# Redesigning a minibinder against CheW: lecture notes

The target is CheW, a bacterial chemotaxis protein, and the sequence may be one domain of it.

Target sequence: MEKKIVGFRLKGEEFAFNIMKVVEIIRLKQITPVPTAPSFIEGVINLRGKIIPIIDLRKRFKLHEDARGKNVRIIIIEMHGSQLAGVIVDEVTQVLSVPEEQILPAPPSIVSVGGKYIEAVVQLDDKIVVFLDIEKIFSEEENSEIQGISMMEAGIEESPDC

Starting minibinder sequence: EEEEEEGLSEEEAVAELEEAFERNGGEFDEELFQRIVEANPNFSPELRQDVLSTLKFQSEVLDLKRQAA

Backbone model:
Amino acid sequence: MEKKIVGFRLKGEEFAFNIMKVVEIIRLKQITPVPTAPSFIEGVINLRGKIIPIIDLRKRFKLHEDARGKNVRIIIIEMHGSQLAGVIVDEVTQVLSVPEEQILPAPPSIVSVGGKYIEAVVQLDDKIVVFLDIEKIFSEEENSEIQGISMMEAGIEESPDC
Amino acid sequence: EEEEEEGLSEEEAVAELEEAFERNGGEFDEELFQRIVEANPNFSPELRQDVLSTLKFQSEVLDLKRQAA
């Protein structure tokens, strides 16, 4: 049948999440740093009363960190245990349904180098989109750290737009 | 006393669009967007596009999630 995805770009490369794990797409908000957090955590935002950890996948994937452009968005995702997190992306490229026959196994060379969080690759016309498995991006320990940060009750005001 | 209040600030215009989006159950209201743009000379083109693209993507997410089996 079809798989529904949200496509996004990081450093010129295109990735995708399963749309069923995406809660919403928002504009970049001011992020409050958390000094004790792991390096892949940019900080938190307060979105309508919820403290949401903001994840920088560039750091997780060891991509070059450039200044953020004007098309930056935050994709709010639902992780294991109904944990919310925001992912900073350089831009959201597309929201669409993909026939399953265009969803191909990730090549062994990519899996052996890029880790187990790559679920598949998606062939779209002339480009390849890397389909990520949100549940596998972080270890159990890292997921616990993210959850702990989301449980903060600091007096953080509603995060303003940037 | 014939003086009217000025139009919405950029922040107020964005808030109105986002609130309407939520009231509409995640459906983007093109007519409202155009009315707010026309009524608010302070609503910069860059911010307009930023809000427009974000709400349209979110509307598409909600549409496709409703269609998912």
């Amino acid at each position: 049948m079809e798989k529904k995805i949200v496509g996004f770009r990081l450093k010129g490369e295109e990735f995708a999440f399963n749309i069923m794990k995406v809660v919403e797409i928002i504009r970049l908000k001011q992020i409050t740093p958390v000094p004790t957090a792991p390096s892949f955590i940019e900080g938190v935002i307060n979105l309508r009363g919820k403290i949401i950890p903001i994840i920088d996948l560039r750091k997780r994937f060891k991509l070059h960190e450039d200044a953020r452009g004007k098309n930056v968005r935050i994709i709010i995702i639902e992780m294991h245990g109904s944990q919310l997190a925001g992912v900073i992306v350089d831009e959201v490229t597309q929201v669409l349904s993909v026939p399953e026959e265009q969803i191909l196994p990730a090549p062994p060379s990519i899996v052996s180098v890029g880790g187990k969080y790559i679920e598949a690759v998606v062939q779209l016309d002339d480009k390849i989109v890397v389909f990520l498995d949100i549940e596998k991006i972080f270890s159990e320990e890292e997921n616990s750290e993210i959850q702990g940060i989301s449980m903060m009750e600091a007096g953080i005001e509603e995060s303003p737009d940037c | 006393e014939e003086e009217e209040e000025e139009g919405l600030s950029e922040e107020e215009a964005v808030a109105e669009l986002e609130e309407a989006f939520e009231r509409n159950g995640g459906e983007f209201d093109e007519e409202l967007f155009q009315r707010i743009v026309e009524a608010n000379p302070n609503f910069s083109p860059e911010l307009r596009q930023d809000v427009l693209s974000t709400l349209k993507f979110q509307s598409e997410v909600l549409d496709l999630k409703r269609q998912a089996a």

All structures and outcomes below are computed: they reflect the predicted quality of the interface, and no experiment stands behind them.

## Round 1: D50→Y, T54→L, L64→D

These three mutations all fell on the binder's helix 3, and together they were predicted to be strongly deleterious, so the starting design stayed the best design so far. In that design, D50 formed salt bridges with the target's R27 and R73, and T54 lay against I25, I26 and R27 while hydrogen bonding to R73. L64 sat among the target's K4, I19, V95 and L96. With the mutations, the model no longer settled on a reliable way of docking. A likely contributor is L64→D, which puts a charge where a greasy side chain had met I19, V95 and L96, though the round cannot separate the three.

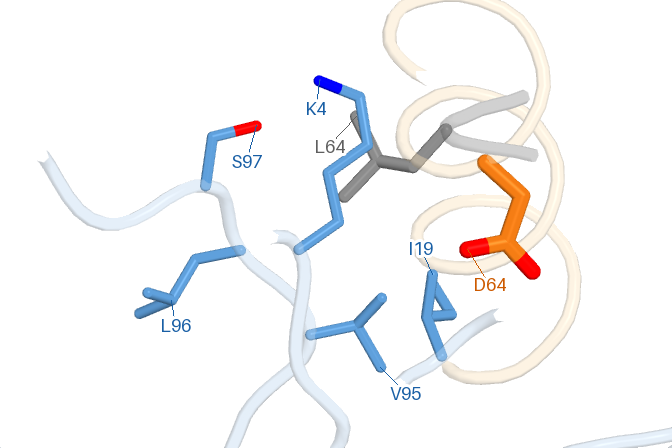
Close-up of L64→D laid onto the earlier design's pose, with the old side chain gray, the new one orange and the target's K4, I19, V95, L96 and S97 blue. Dashes in these pictures mark polar contacts in a single prediction; the text counts only contacts that most of the models share.

## Round 2: V14→M, E22→V, Q58→A

Two mutations on helix 1 and one on helix 3 were predicted to be strongly deleterious as a set, and none was kept. The Q58 side chain had hydrogen bonded to the backbone of the target's V23 and I25 and rested against E24. A58 only grazed I25. Meanwhile M14 gained contact with R27, and V22 brushed the target's R48. The probable cost lies at position 58, because alanine's short, nonpolar side chain cannot replace those hydrogen bonds.

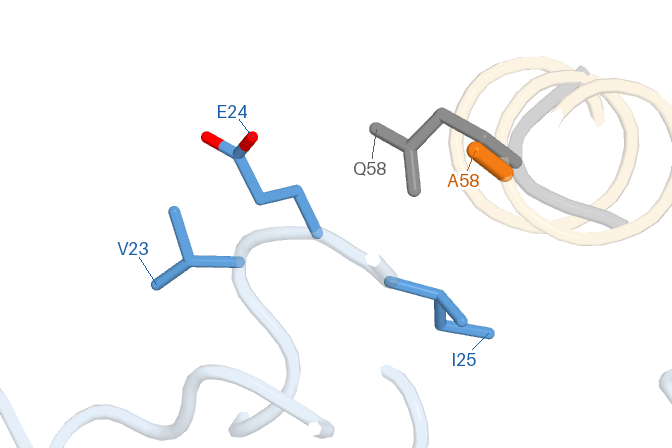
Close-up of Q58→A, with the target's V23, E24 and I25.

## Round 3: L47→D, D50→Q, E60→V

Combined on helix 3, these mutations had a large negative predicted effect, and the best design so far did not change. L47 had made only marginal contact with the target's R27, whereas D50 held its salt bridges to R27 and R73. E60 lay against V95. The variant gave no dependable docked arrangement, so its new contacts cannot be read. Glutamine is close to aspartate in polarity but carries no charge, so losing the attraction to two arginines may have mattered.

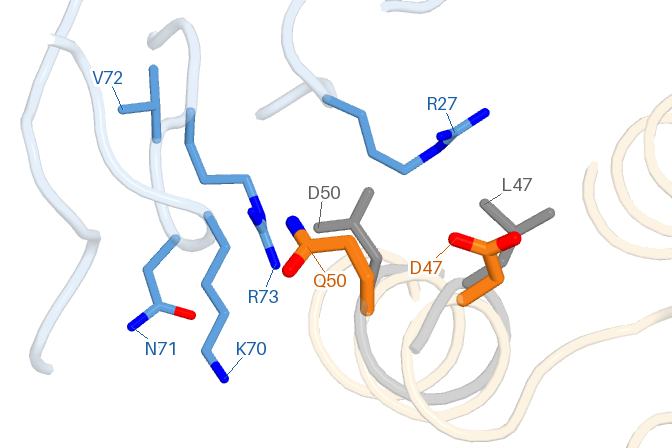
Close-up of D50→Q and L47→D laid onto the earlier design's pose, with the target's R27, K70, N71, V72 and R73.

## Round 4: E18→F, F57→H, E60→N

This round changed one residue on helix 1 and two on helix 3, and was predicted to be strongly deleterious. The best design so far therefore kept E18, F57 and E60. F57 had covered a run of target residues, V92, T93, Q94 and V95. E18 sat near D161, a residue of like charge, so it was not an obviously favorable contact to lose. Confidence in the docked structure vanished with the mutations. Histidine is more polar than phenylalanine, which may suit the V92 and V95 surface less well.

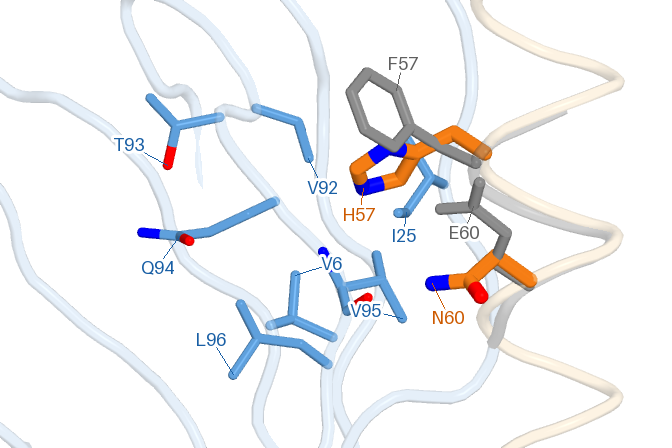
Close-up of F57→H and E60→N laid onto the earlier design's pose, with the target's V6, I25, V92, T93, Q94, V95 and L96.

## Round 5: E22→A, E60→L, K65→Y

One helix 1 mutation joined two on helix 3, and the prediction was again strongly deleterious, leaving the best design so far as it was. E22 had no lasting contact with the target. K65 lay along I19 and M20, and its side chain hydrogen bonded to the backbone of V22. No trustworthy interface was modelled for the variant. Exchanging a flexible, charged lysine for a bulky aromatic ring may have disturbed this edge, but E60→L changed at the same time.

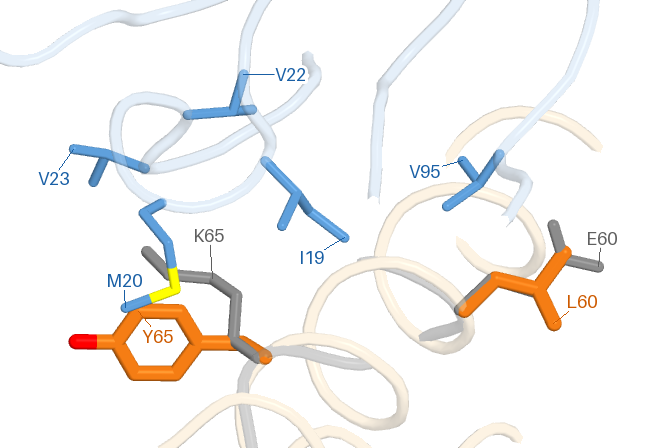
Close-up of K65→Y and E60→L, with the target's I19, M20, V22, V23 and V95.

## Round 6: E1→Q, S53→D, T54→V

These mutations, one in the loop at the start of the chain and two on helix 3, were predicted to be beneficial together. All three were carried forward. S53 had hydrogen bonded to the target's R73, and D53 formed a salt bridge with it. V54 kept the contacts with I25, I26 and R27 and added one with R73, although the hydrogen bond from T54 was lost, as was one from the backbone of D50. Residue 1 had no steady contact before or after. The likeliest gain is the new negative charge facing R73.

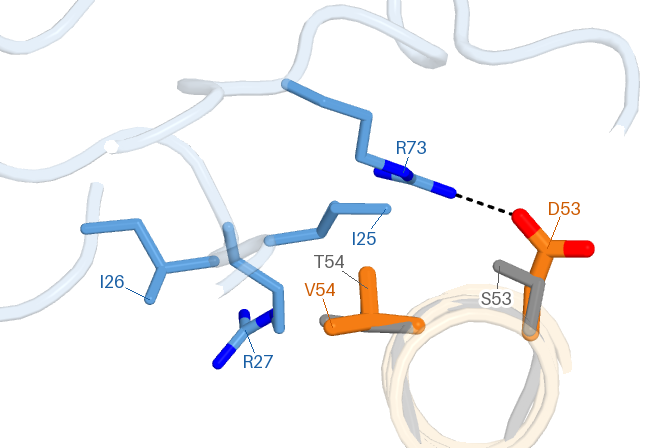
Close-up of T54→V and S53→D, with the target's I25, I26, R27 and R73.

## Round 7: E46→Y, D50→E, V51→W

All three mutations were on helix 3, and jointly they were predicted to be strongly deleterious, so the best design so far held its place. E50 kept both salt bridges, to the target's R27 and R73, and W51 still lay against R27 as V51 had. Y46 gave up a salt bridge with K70 for a side-chain hydrogen bond to K70's backbone. That lost charge pairing may have hurt, but the listed contacts do not explain so large a drop.

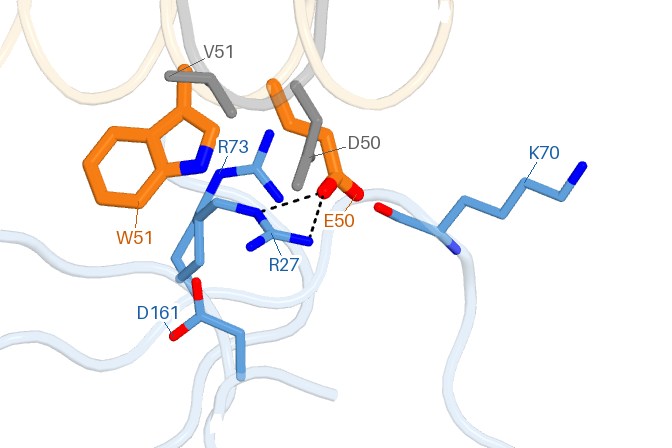
Close-up of D50→E and V51→W, with the target's R27, K70, R73 and D161.

## Round 8: F57→S, E60→M, L64→V

Three helix 3 mutations were predicted to be strongly deleterious in combination, and none was retained. S57 only skimmed I25, V92 and V95, where F57 had covered four residues. V64 kept K4 and I19 but lost V95 and L96. M60 still met V95. Away from the mutations, D53 lost its salt bridge with R73, and K65 its contact with I19. The shared theme is probably lost nonpolar surface, since serine and valine are smaller than the residues they replaced.

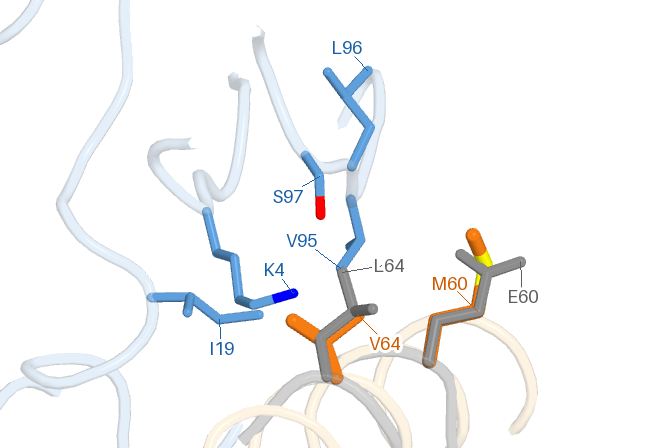
Close-up of L64→V and E60→M, with the target's K4, I19, V95, L96 and S97.

## Round 9: D53→K, V54→L, A68→R

This helix 3 combination had a strongly negative predicted effect, and the best design so far was unchanged. K53 could no longer pair with the target's R73 and formed a salt bridge with E91 instead. L54 touched the same residues as V54, while R68 kept M20 but lost K4. E46 also lost its salt bridge with K70. New backbone hydrogen bonds from D50 to R73 and from L64 to K4 did not rescue the prediction. Placing a positive charge near R73 is a plausible source of trouble.

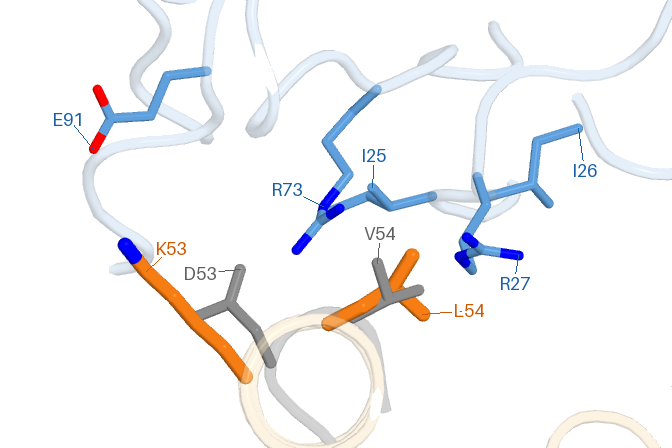
Close-up of V54→L and D53→K, with the target's I25, I26, R27, R73 and E91.

## Round 10: V14→I, L47→I, D50→L

One mutation on helix 1 and two on helix 3 were predicted to be strongly deleterious together, and the design carried forward remained the same. V14 and L47 had made only slight contacts, V14 with the target's R27 and D161 and L47 with R27. D50 had the salt bridges to R27 and R73. No reliable docked model emerged. The most evident loss is D50's charge, which leucine cannot supply.

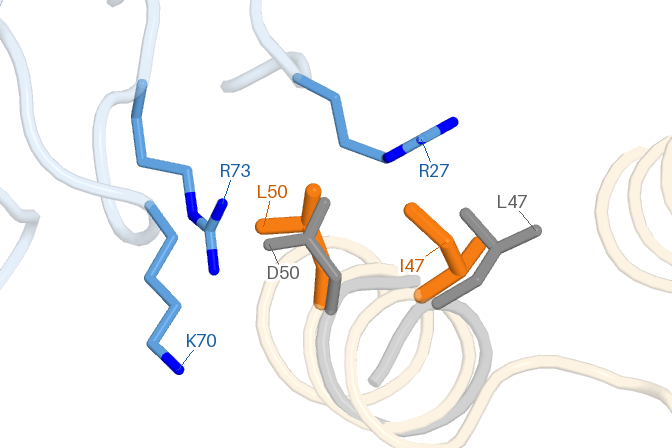
Close-up of D50→L and L47→I laid onto the earlier design's pose, with the target's R27, K70 and R73.

## Round 11: V61→I, L64→I, K65→R

These neighboring mutations on helix 3 looked conservative, yet the set was predicted to be strongly deleterious and was dropped. I64 kept K4 and I19 but lost V95 and L96. I61 gained I25 and also lost V95. R65 bonded through its side chain to the backbone of M20 and V22, but no longer rested against I19. Elsewhere, D53 lost its salt bridge with R73 and A68 its contact with K4. Similar size and polarity did not preserve the contacts, perhaps because the branched isoleucine has a different shape from leucine.

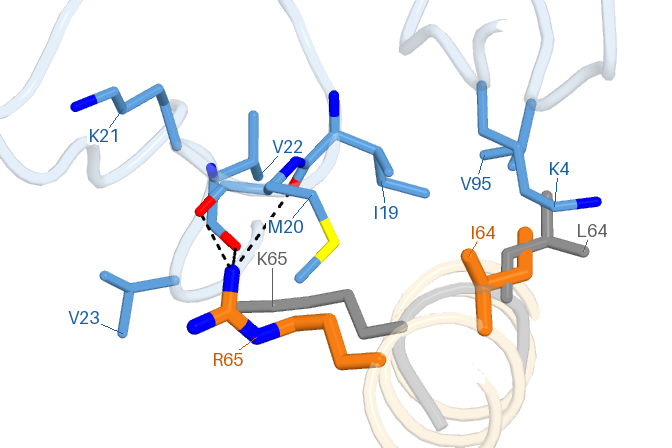
Close-up of K65→R and L64→I, with the target's K4, I19, M20, K21, V22, V23 and V95.

## Round 12: E3→P, N40→Y, E60→Q

Two loop mutations and one on helix 3 were predicted to be beneficial as a group, and all were carried forward. Residues 3 and 40 had no steady target contact before or after. Q60 lay against V95, just as E60 had. Removing a charge beside nonpolar V95 may have helped, but the contacts themselves did not change, and the gain cannot be assigned to any one mutation.

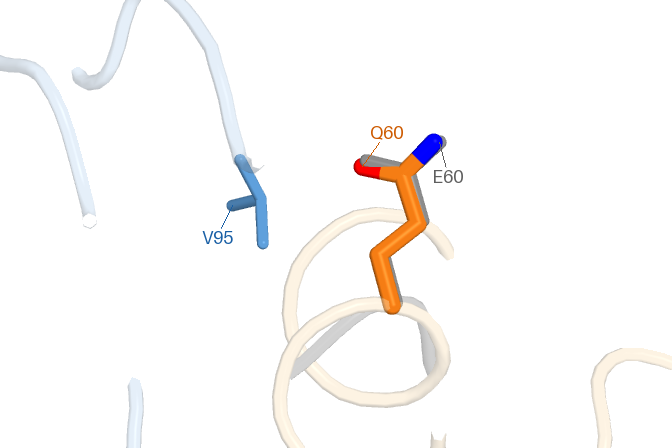
Close-up of E60→Q, with the target's V95.

## Round 13: E4→F, N42→G, L62→N

Two loop residues and one on helix 3 were changed, with a predicted effect that was essentially neutral, so the best design so far stayed in place. None of the three positions touched the target steadily, before or after. The one recorded difference was that V54 lost its contact with I25. Distance from the target probably accounts for the small effect.

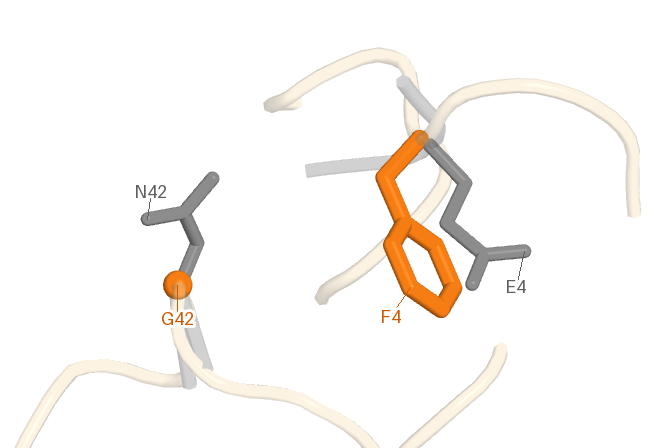
Close-up of E4→F and N42→G, with no target residue close enough to be drawn.

## Round 14: E6→L, F33→Y, V61→L

This round altered a loop residue, one on helix 2 and one on helix 3, and was predicted to be deleterious, though less severely than many other combinations. Nothing was carried forward. Positions 6 and 33 had no steady target contact. L61 kept I19 and I25 and gained V22 and E24, but lost V95. E22 also gained a salt bridge with the target's R48. The larger leucine seems to have shifted the contacts rather than improved them, and the gains leave the decline partly unexplained.

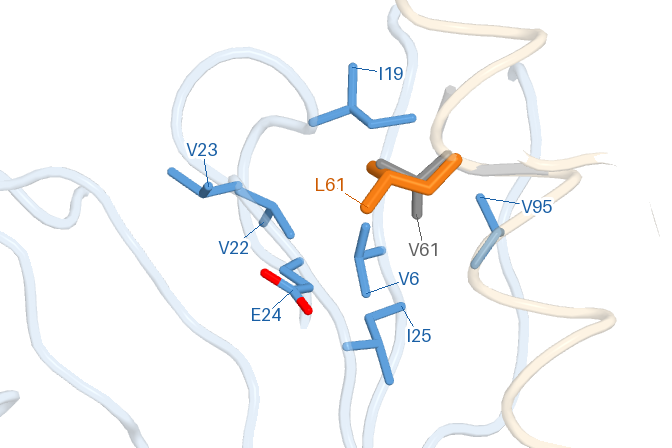
Close-up of V61→L, with the target's V6, I19, V22, V23, E24, I25 and V95.

## Round 15: D53→Y, V54→A, L64→V

All on helix 3, these mutations were predicted to be strongly deleterious together, and the best design so far kept its residues. D53 had its salt bridge with R73, V54 lay over I25, I26, R27 and R73, and L64 met K4, I19, V95 and L96. The variant's docking could not be predicted with confidence. Tyrosine lacks aspartate's charge, and the other two replacements are smaller, so both attraction and nonpolar contact may have suffered.

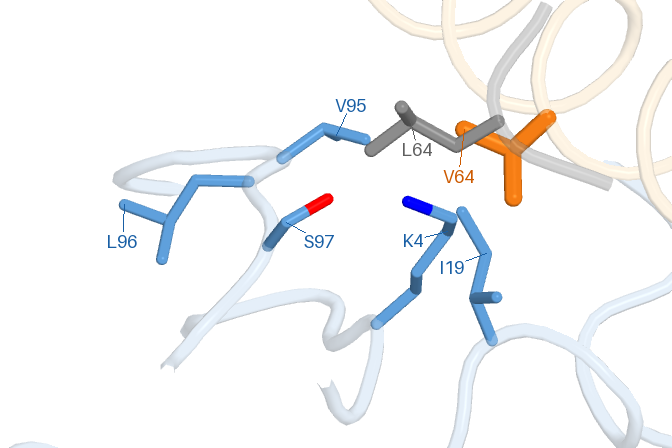
Close-up of L64→V, with the target's K4, I19, V95, L96 and S97.

## Round 16: V14→I, D53→E, F57→L

One helix 1 mutation and two on helix 3 were predicted to be neutral overall, and the best design so far was kept. E53 preserved the salt bridge with R73. L57 retained V92 but lost T93, Q94 and V95, and V54 lost I25. I14 still touched R27 lightly. Keeping an acid at 53 and a nonpolar residue at 57 may explain why the result held despite fewer contacts.

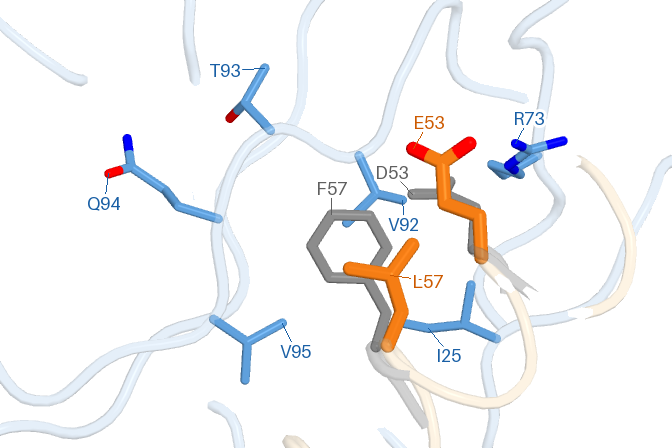
Close-up of F57→L and D53→E, with the target's I25, R73, V92, T93, Q94 and V95.

## Round 17: D53→T, V54→I, F57→H

These helix 3 mutations were predicted to be strongly deleterious in combination, and were not carried forward. They replaced the residue paired with R73, the one covering I25, I26, R27 and R73, and the one lying over V92 to V95. The docked pose became unreliable. Threonine has no charge to offer R73, and histidine is more polar than phenylalanine; either could have contributed.

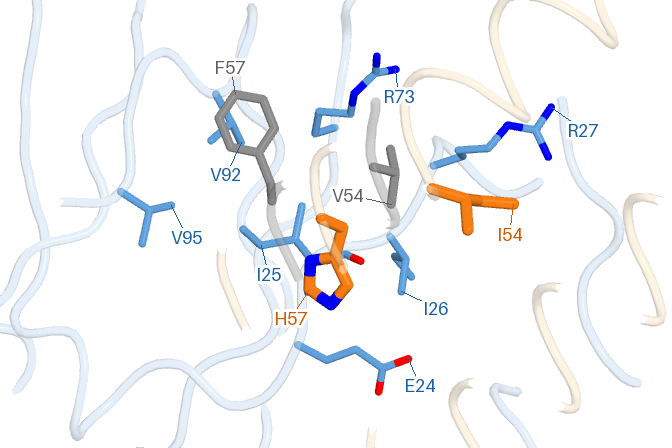
Close-up of F57→H and V54→I laid onto the earlier design's pose, with the target's E24, I25, I26, R27, R73, V92 and V95.

## Round 18: V51→R, Q58→I, L64→I

Another helix 3 trio was predicted to be strongly deleterious, and the best design so far stood. V51 had rested against the target's R27, so V51→R brings two positive charges near each other. Q58→I removes a side chain that had hydrogen bonded to the backbone of V23 and I25. The model found no convincing docked arrangement, and either change is a reasonable suspect.

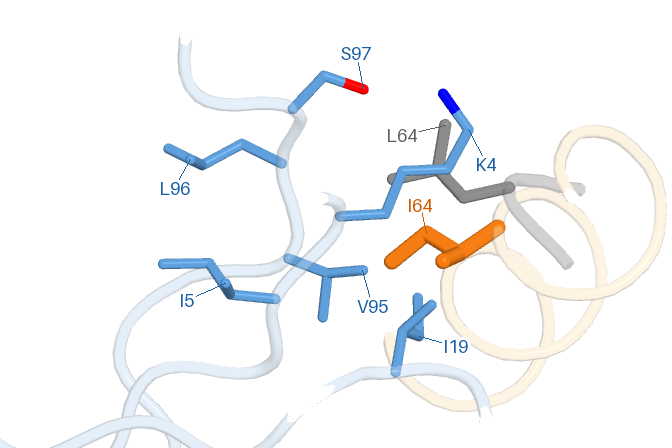
Close-up of L64→I laid onto the earlier design's pose, with the target's K4, I5, I19, V95, L96 and S97.

## Round 19: V14→L, F57→Y, K65→R

One helix 1 mutation and two on helix 3 were predicted to be strongly deleterious together, and none was kept. Y57 gained a side-chain hydrogen bond to the backbone of V92 but lost T93 and Q94. R65 kept I19 and M20 and added hydrogen bonds to their backbones. Elsewhere, D53 lost its salt bridge with R73 and V54 its contact with I25. Those losses may matter, but the local gains show that counting new bonds would not have predicted this result.

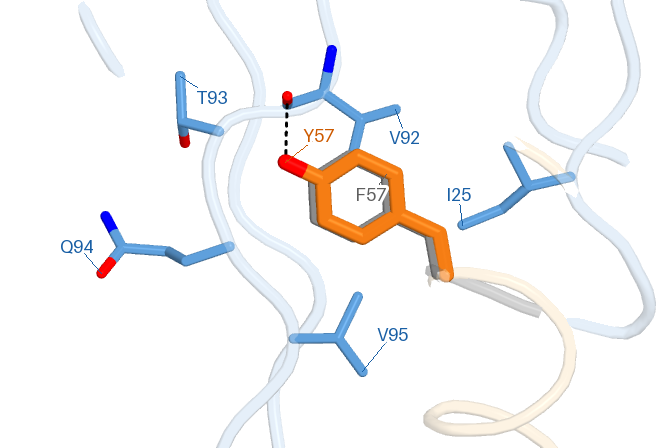
Close-up of F57→Y, with the target's I25, V92, T93, Q94 and V95.

## The final design

The overall best is the design reached with E3→P, N40→Y and E60→Q, added to E1→Q, S53→D and T54→V. It was predicted to be better than the starting design, with a confidently modelled interface.

Final minibinder sequence: QEPEEEGLSEEEAVAELEEAFERNGGEFDEELFQRIVEAYPNFSPELRQDVLDVLKFQSQVLDLKRQAA

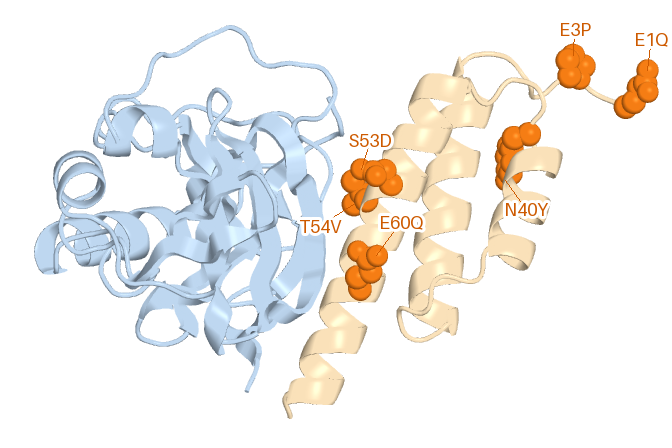
The whole final complex, with the target pale blue, the binder pale orange and the side chains that differ from the start shown as orange spheres.

## What this target wants from a binder

The predictions favor a single helix, helix 3, carrying most of the interface, with acids at one end and nonpolar side chains further along. Nearly every lesson comes from grouped mutations, so each is a tendency rather than a proven rule.

Near the target's R27 and R73, the predictions favor negative charge. D53 arrived in an improved round, and E53 appeared in a neutral one, while lysine, tyrosine and threonine there all fell in strongly deleterious rounds. D50 is best left alone: even D50→E, which kept its salt bridges, came in a poor combination. Positive charge at 51 or 53 is a risk.

At 54, valine is favored over the alanine, leucine and isoleucine tried. Position 57 wants a nonpolar side chain over V92 and V95. Phenylalanine was kept and leucine was tolerated in a neutral round, whereas serine, histidine and tyrosine accompanied large losses.

Q58 appears valuable for its side-chain hydrogen bonds to the backbone of V23 and I25. V61 and L64 serve the greasy patch around I19 and V95, and even close relatives at these positions accompanied losses. K65 should also stay: arginine kept or added hydrogen bonds, yet both rounds containing it did badly, for reasons the contacts do not settle. At 60, glutamine is the favored choice beside V95.

Positions away from the target, such as 4, 42 and 62, look more forgiving. The general caution is to avoid removing charge near the arginines, adding polarity to the nonpolar patch, or assuming that a similar residue will be an equal one.